# Reading a Nanobody Interface, One Mutation at a Time

The target is a bacterial 3-dehydroquinate dehydratase, and the binder is a nanobody.

Target sequence, numbered in order from its first residue: MKILLLNGVNMNMLGRRDPALYGTLTLVELEEIVSERAALIGATVVAEQSNCEGKLVDILQQTDADAVVFNAGAYSHYSYALRDCIECIAVPVVEVHMTDIYKRKEFRHTDVLADVCRARFYGNGINSYIEAVDFAVREWGKNE

Starting binder sequence, numbered the same way: EVQLVESGGGLVQAGGSLRLSCVASGIIIERNIMAWYRQPPGNERDWVATIVKKVLDYADSVKGRFTVSRDNAKNTLYLQMNSLEPEDTATYYCWDLTNKIWGQGTLVTVSS

In silico complex, binder last:
Amino acid sequence: MKILLLNGVNMNMLGRRDPALYGTLTLVELEEIVSERAALIGATVVAEQSNCEGKLVDILQQTDADAVVFNAGAYSHYSYALRDCIECIAVPVVEVHMTDIYKRKEFRHTDVLADVCRARFYGNGINSYIEAVDFAVREWGKNE
Amino acid sequence: EVQLVESGGGLVQAGGSLRLSCVASGIIIERNIMAWYRQPPGNERDWVATIVKKVLDYADSVKGRFTVSRDNAKNTLYLQMNSLEPEDTATYYCWDLTNKIWGQGTLVTVSS
């Protein structure tokens, strides 16, 4: 089983702040940890990241993965382009947010991707990605 | 028998510090994805911190105040909590995400 791990806008900035205050997790480490977890449960991860909305659309349309684990970043709050893309493609998408968006400012409470994604995991940092990968393998993993 | 046993909770004044411990038995936690969660009274469990290998990840509400660490020789997970606020009042749980095992919890009460 192949999973596309897709990270959207500003996710490349993960770990670029004071580690004593913000922890040490970088995007590369996130991708490695998620890939290692997936391998233990029978899946292969291909990781992509982009700040560009149009590039994210292209990646989603062109992927040959069996499922997508997608953190769109701020695009989740307003990108109907990504919403319509997810709705159009056959590959299932599991949405991830590292933070609890409902404990943040009001404009972050709108999630235009939620009802076109097959599940949503949020508020648990890197653990939200692990839950999403576990879900995807359980739901769409091969029985062989 | 596999167990995670938390300790170190108690009553503390605002601005104070506590160190929580989570001792694992029946499993080795050295390479596991280990986390702290907390459940405020009347609320759901909230994520606090995760440690995997040497990588640390924190919830926004605790960044700069809490530190997660692990002593592999003692098979023990720690949470150092500094500058405690009344909003930190909760039952704190140790979580082994690799094996999907919860501890029993330890209560922390922060008074103003």

The structures and binding outcomes below all come from a structure prediction model; none was measured.

## CDR2 and CDR3

Q: I'd welcome your opinion on whether V52L/D57I/K100R pushes the predicted affinity of the starting binder up or down.

A: Down, and by a large margin in the prediction. The starting design stays the best so far. In it, V52 and D57 sit in CDR2: V52 packs against the target's I33, while D57 rests on the target's L25 and its side chain hydrogen-bonds to the backbone of I126. K100, in CDR3, forms a salt bridge with the target's D134 but also lies near R37, a like charge. The model finds no reliable placement for the triple mutant. One likely factor is D57I, since isoleucine's side chain cannot make a hydrogen bond, but the three mutations are not separated.

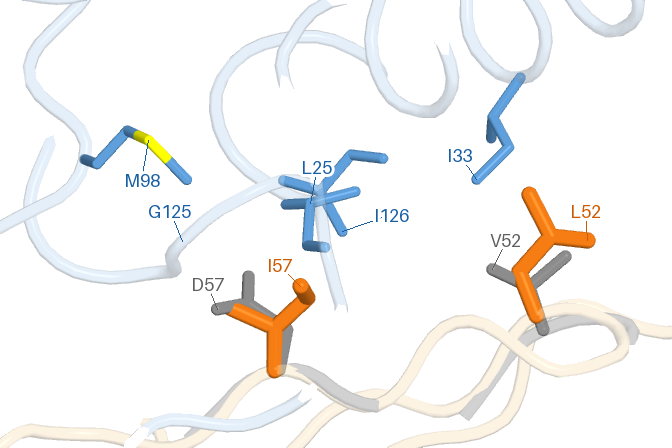
Close-up of V52L and D57I laid onto the earlier design's pose, with the old side chains in gray, the new ones in orange and target residues including L25, I33 and I126 in blue. The close-ups each come from a single predicted structure, whose polar contacts are dashed; the text counts only contacts that most of the models share.

Q: Answer with up, down, or flat: how does the L56W/Y58N/T98W variant affect predicted binding?

A: Down, again by a large predicted margin, so nothing is carried forward. W56 keeps the backbone hydrogen bonds that L56 makes with the target's T24 and L25, and adds packing on P19 and G23. W98 in CDR3 now covers the target's R37 and L40. Against that, Y58 had packed on the target's G23, and N58 only grazes L21. The binder's I33 also loses its packing on the target's I130. Asparagine's smaller side chain may cost useful contact, though the round can't say which mutation matters most. New contacts alone don't guarantee a better prediction.

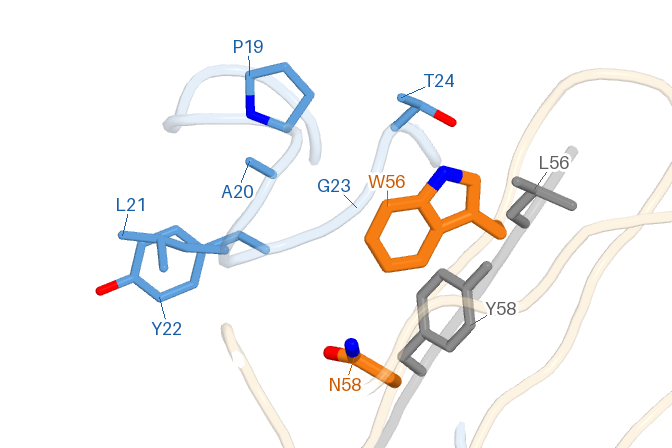
Close-up of L56W and Y58N beside target residues including P19, L21, G23 and T24.

## Along CDR2

Q: Is the L56I variant predicted to be a stronger binder than the best design so far?

A: No, it is predicted to be much weaker, and L56 stays. L56 pairs backbone to backbone with the target's T24 and L25; I56 keeps only a light touch on T24. Contacts elsewhere go too: Y37 no longer packs on the target's N124, D46 loses its salt bridge with K103, and D57 leaves L25. Leucine and isoleucine are equally greasy and the same size, so simple chemistry doesn't explain why the swap costs so much.

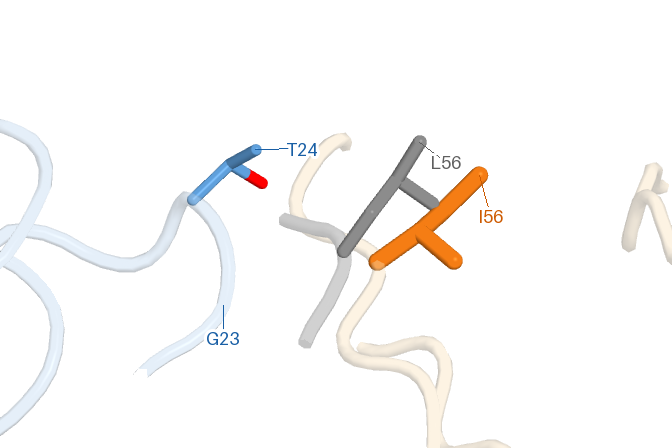
Close-up of L56I with target residues G23 and T24.

Q: Does V55A/L56T/D57E impair the predicted binding of this binder to the target?

A: No, it is predicted to improve binding, and all three mutations are carried forward. A55 still packs on the target's L25 but gives up V55's contacts with E29 and I33. T56 keeps the backbone pairing with T24 and L25, and its side chain adds hydrogen bonds to both the backbone and the side chain of T24. E57 keeps the side-chain hydrogen bond to the backbone of I126 and now packs on G125 and I126. The likeliest help is threonine's hydroxyl, which can hydrogen-bond where leucine cannot. Still, the gain belongs to the trio, as no round isolates its members.

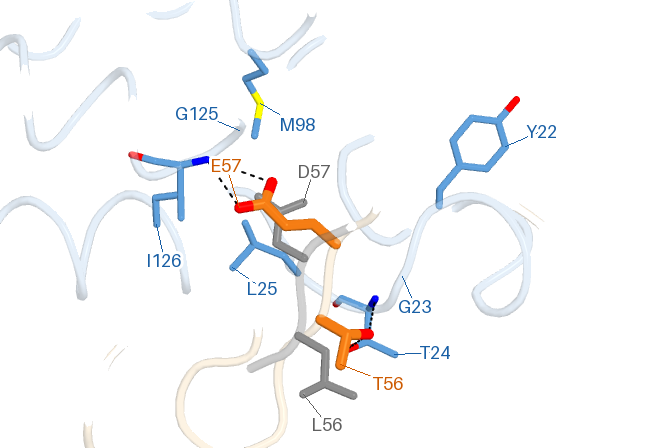
Close-up of L56T and D57E with target residues including T24, L25, G125 and I126.

Q: Gain, loss or no change in predicted binding from K53R?

A: Gain, and R53 joins the best design so far. The contacts don't explain it. K53, in CDR2, only brushes the target's E36 beforehand, and R53 shows no lasting contact in this pose. Both side chains are positively charged, so either suits the acidic patch formed by the target's E32 and E36.

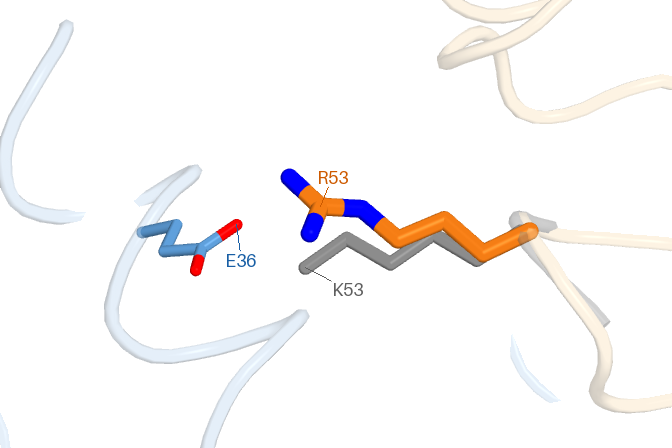
Close-up of K53R near target residue E36.

Q: Assume Y58T were introduced. Is binding to the target predicted to drop?

A: Yes, it is predicted to drop, so Y58 is kept. This CDR2 tyrosine packs on the target's G23, whereas T58 merely skims L21 and Y22. Next door, T56 loses its hydrogen bond to the side chain of T24. Threonine is much smaller than tyrosine and has no aromatic ring, so it probably covers too little of the target here.

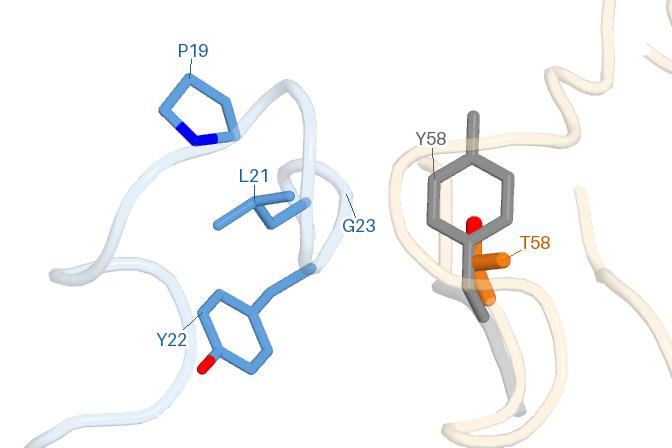
Close-up of Y58T with target residues P19, L21, Y22 and G23.

Q: I'd welcome your opinion on whether A55P pushes the predicted affinity of the binder up or down.

A: Down, by a large predicted margin, and A55 stays. The alanine packs on the target's L25 in the middle of CDR2. With proline there, the model no longer settles on a dependable pose, so there are no new contacts to compare. Proline stiffens the backbone, which may not suit this part of the loop.

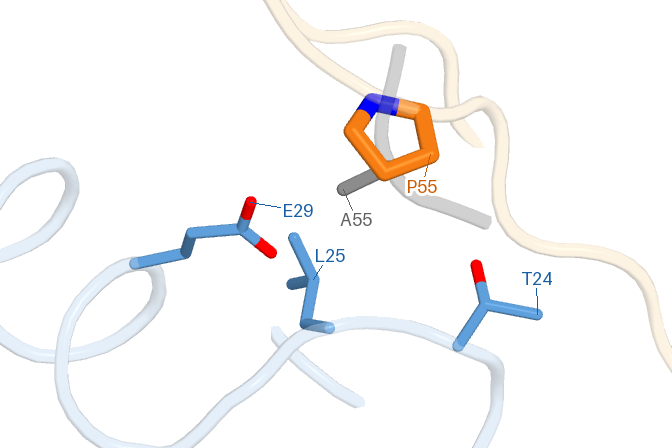
Close-up of A55P with target residues T24, L25 and E29.

## CDR2 and CDR3 Together

Q: Answer with up, down, or flat: how does the T50P/A55R/L97K variant affect predicted binding?

A: Down, and far down in the prediction; the best design so far is unchanged. T50 only lightly meets the target's I126, A55 packs on L25, and L97 in CDR3 packs on N127 and I130. The triple mutant has no trustworthy pose. L97K puts a charge where a greasy side chain had met I130, a plausible problem, but the blame can't be divided among the three.

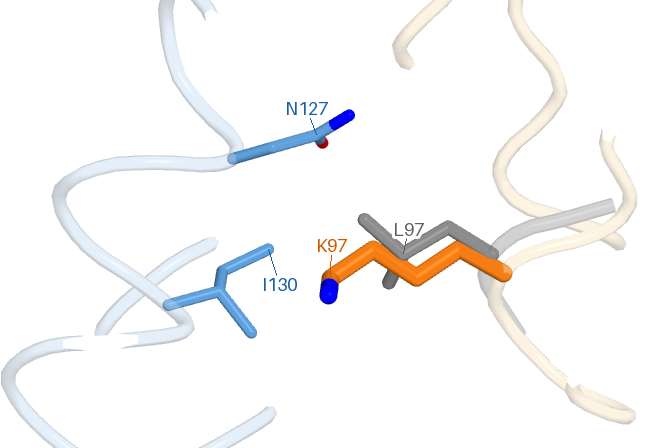
Close-up of L97K laid onto the earlier design's pose, with target residues N127 and I130.

Q: Is the T98D variant predicted to be a stronger binder than the best design so far?

A: Yes, stronger, and D98 is carried forward. T98, in CDR3, has no lasting contact with the target. D98 packs on the target's R37 and forms a salt bridge with it, and the binder's I33 now packs on R37 as well. There is a cost: Y37 loses its hydrogen bond to the target's N127. The simplest reading is that a negative charge suits the positive R37.

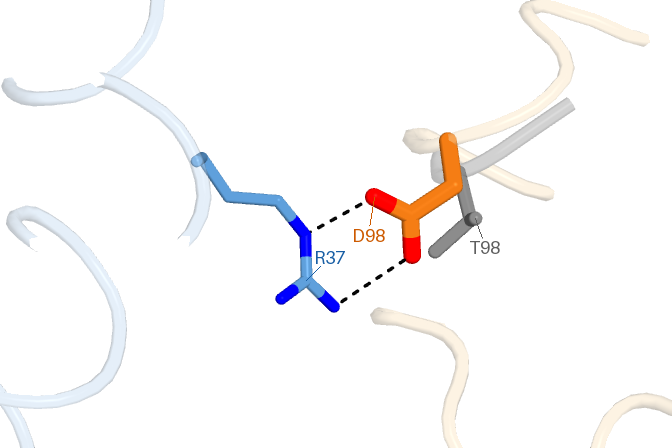
Close-up of T98D with target residue R37.

## CDR1

Q: Does I33A impair the predicted binding of this binder to the target?

A: Yes, predicted binding is badly impaired, and the binder keeps its I33. This CDR1 isoleucine packs on two target residues, the target's own I33 and R37. A33 reaches neither and just grazes I130. Alanine is small, so it likely leaves a greasy contact unfilled.

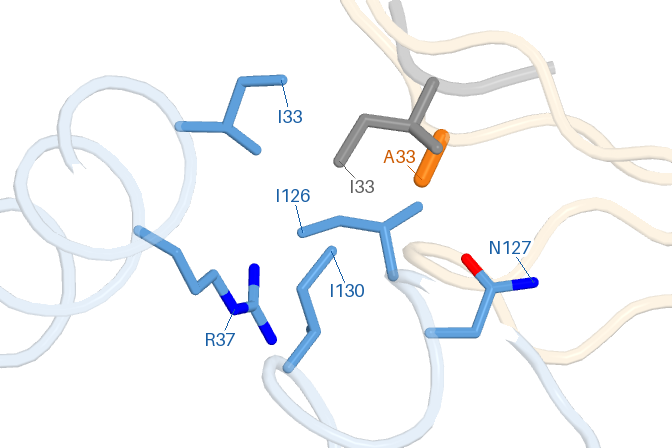
Close-up of I33A in the binder with target residues including I33, R37 and I130.

## CDR2 Revisited, with CDR3

Q: Gain, loss or no change in predicted binding from E57P?

A: Loss, and a large one, so E57 remains. E57 packs on the target's G125 and I126, and its side chain hydrogen-bonds to the backbone of I126. The proline variant gives no reliable pose. Proline's side chain has no polar group to replace that hydrogen bond, which may be part of the reason.

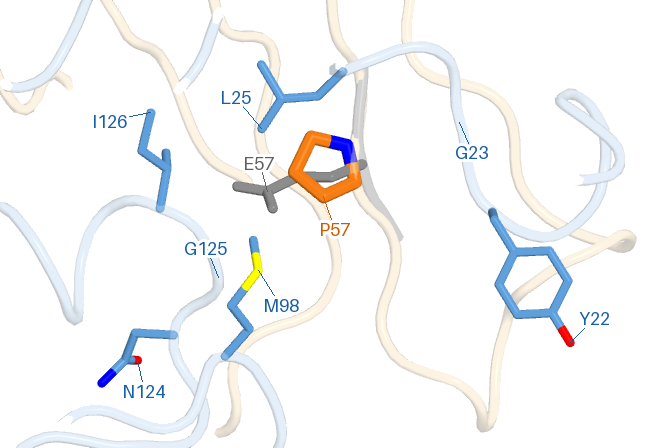
Close-up of E57P laid onto the earlier design's pose, with target residues including L25, G125 and I126.

Q: Assume E57H were introduced. Is binding to the target predicted to drop?

A: Yes, it is predicted to drop sharply, and E57 is kept again. H57 trades the contacts with G125 and I126 for packing on the target's L25 and M98, and the hydrogen bond to I126 disappears. The framework residue G64 also loses its backbone pairing with A20. Histidine can be polar too, but here it doesn't replace glutamate's hydrogen bond, which probably hurts.

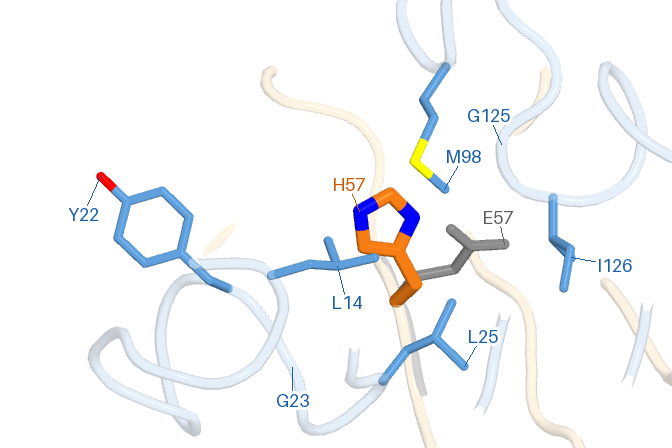
Close-up of E57H with target residues including L25, M98, G125 and I126.

Q: I'd welcome your opinion on whether Y58I/D98G/K100N pushes the predicted affinity of the binder up or down.

A: Down, by a large predicted margin; none of the three is kept. I58 shifts its packing from the target's G23 to Y22. G98 has no side chain with which to hold R37, so the salt bridge is gone. K100 only lightly touches D134 beforehand, and N100 has no lasting contact. Losing the charge at position 98 is a reasonable suspect, but the mutations came together.

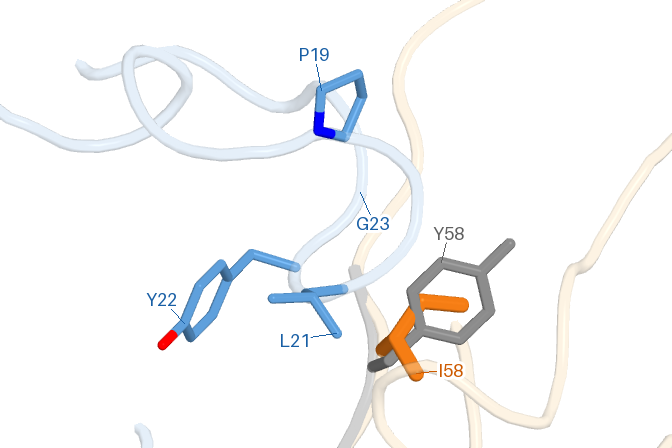
Close-up of Y58I with target residues P19, L21, Y22 and G23.

Q: Answer with up, down, or flat: how does the V52S variant affect predicted binding?

A: Down, so V52 stays. The valine packs on the target's I33, while S52 only skims I33 and I126. The binder's I33 also stops packing on the target's I33, though E57 gains contact with L25. Serine is smaller and more polar than valine, so it is likely a poorer partner for a greasy isoleucine.

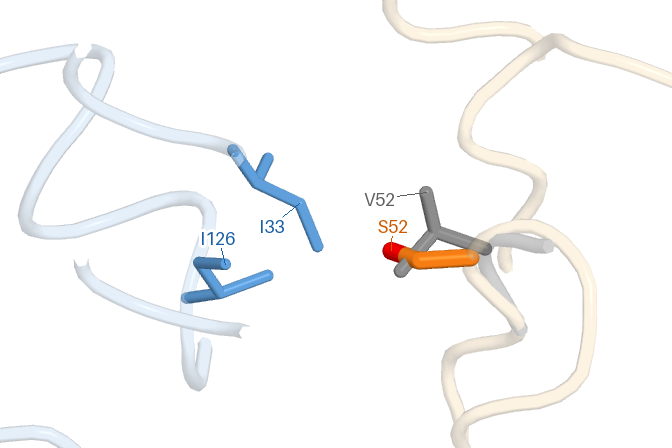
Close-up of V52S with target residues I33 and I126.

Q: Is the R53Y/E57Q/L97W variant predicted to be a stronger binder than the best design so far?

A: No, it is predicted to be far weaker, and all three original residues stay. In the current best design, R53 forms salt bridges with the target's E32 and E36; Y53 makes no lasting contact. Q57 keeps the hydrogen bond to the backbone of I126 and the packing on G125, but no longer packs on I126. W97 touches N127 and I130 just as L97 does. The lost positive charge at position 53 is the clearest change, though not a proven cause.

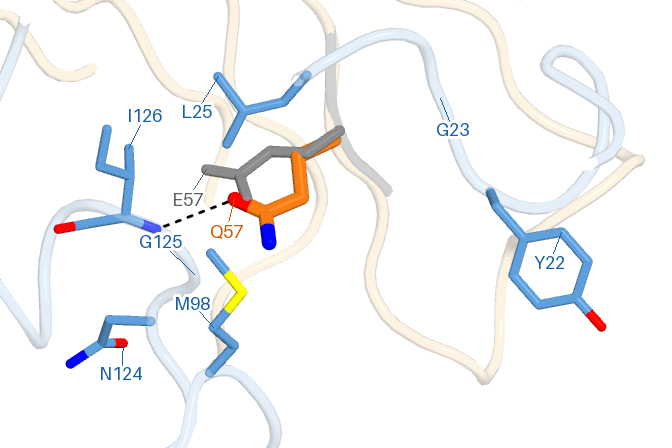
Close-up of E57Q with target residues including L25, N124, G125 and I126.

Q: Does T50H impair the predicted binding of this binder to the target?

A: Yes, predicted binding is strongly impaired, and T50 is retained. T50 has only a light contact with the target's I126, so its own contacts don't account for the size of the loss. H50 leaves the model without a dependable pose. Histidine is bulkier than threonine, and there may be little room for it.

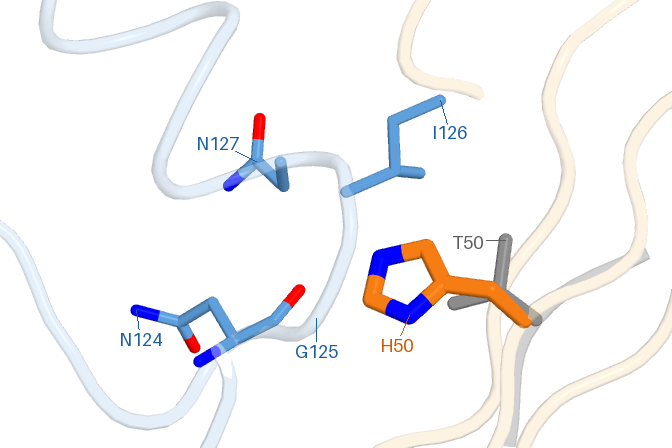
Close-up of T50H laid onto the earlier design's pose, with target residues N124, G125, I126 and N127.

Q: Gain, loss or no change in predicted binding from T56L/E57W/Y58V?

A: Loss, and a large one; the best design so far stands. Three neighbours in CDR2 change at once: T56, with its hydrogen bonds to T24; E57, bonded to the backbone of I126; and Y58, packed on G23. No reliable pose remains. Leucine and valine cannot make side-chain hydrogen bonds, and tryptophan carries no negative charge, so lost polar contacts may contribute, but the round can't rank the three.

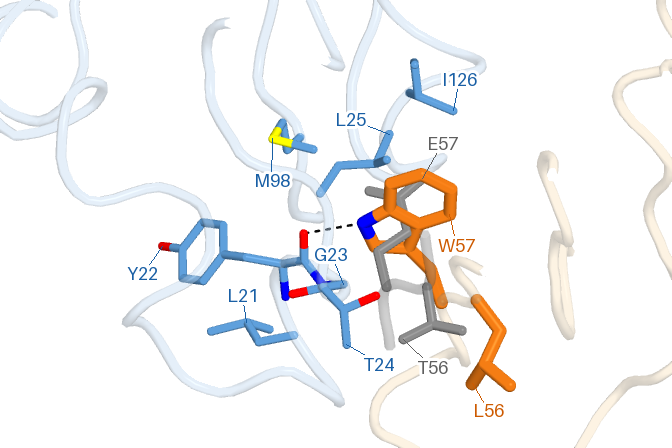
Close-up of T56L and E57W with target residues including T24, L25, M98 and I126.

## The Whole Interface

The overall best is the design reached with T98D. It carries K53R/V55A/L56T/D57E/T98D and is predicted to bind far better than the start.

Final binder sequence: EVQLVESGGGLVQAGGSLRLSCVASGIIIERNIMAWYRQPPGNERDWVATIVRKATEYADSVKGRFTVSRDNAKNTLYLQMNSLEPEDTATYYCWDLDNKIWGQGTLVTVSS

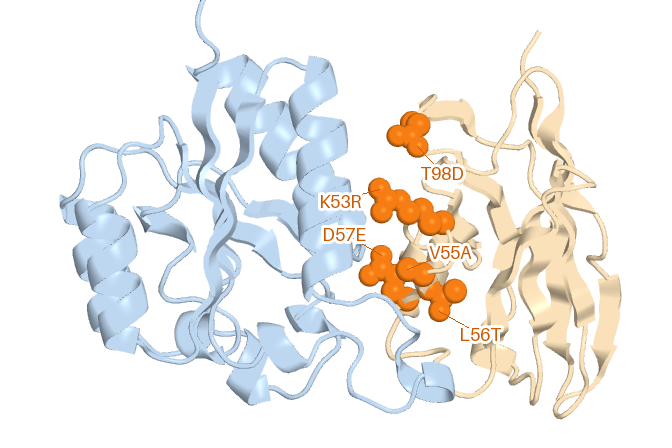
The whole final complex, with the target in pale blue, the binder in pale orange and the side chains that differ from the start as orange spheres.

## What This Target Wants from a Binder

The predictions favor matching each patch of the target with its own chemistry. At the target's I33, they favor greasy side chains: I33 in CDR1 and V52 in CDR2, where alanine and serine respectively do worse alone. At R37, they favor a negative charge, with D98 improving on threonine in a single swap.

In CDR2, arginine at position 53 is preferred over lysine, near the acidic E32 and E36. Position 57 favors glutamate hydrogen-bonded to I126; proline and histidine each fail there alone. Position 58 favors tyrosine's broad ring over G23, and threonine is worse alone. T56 and A55 look suitable beside T24 and L25, but they arrived together with E57, so their separate value is unknown.

Some advice is about what to avoid. The predictions disfavor proline at position 55 and histidine at position 50. L97 appears to suit N127 and I130, but its replacements were only tried in combinations, so that lesson is tentative. The framework contacts, such as D46 with K103 and D60 with R104, were never mutated directly; leaving them alone is the cautious choice.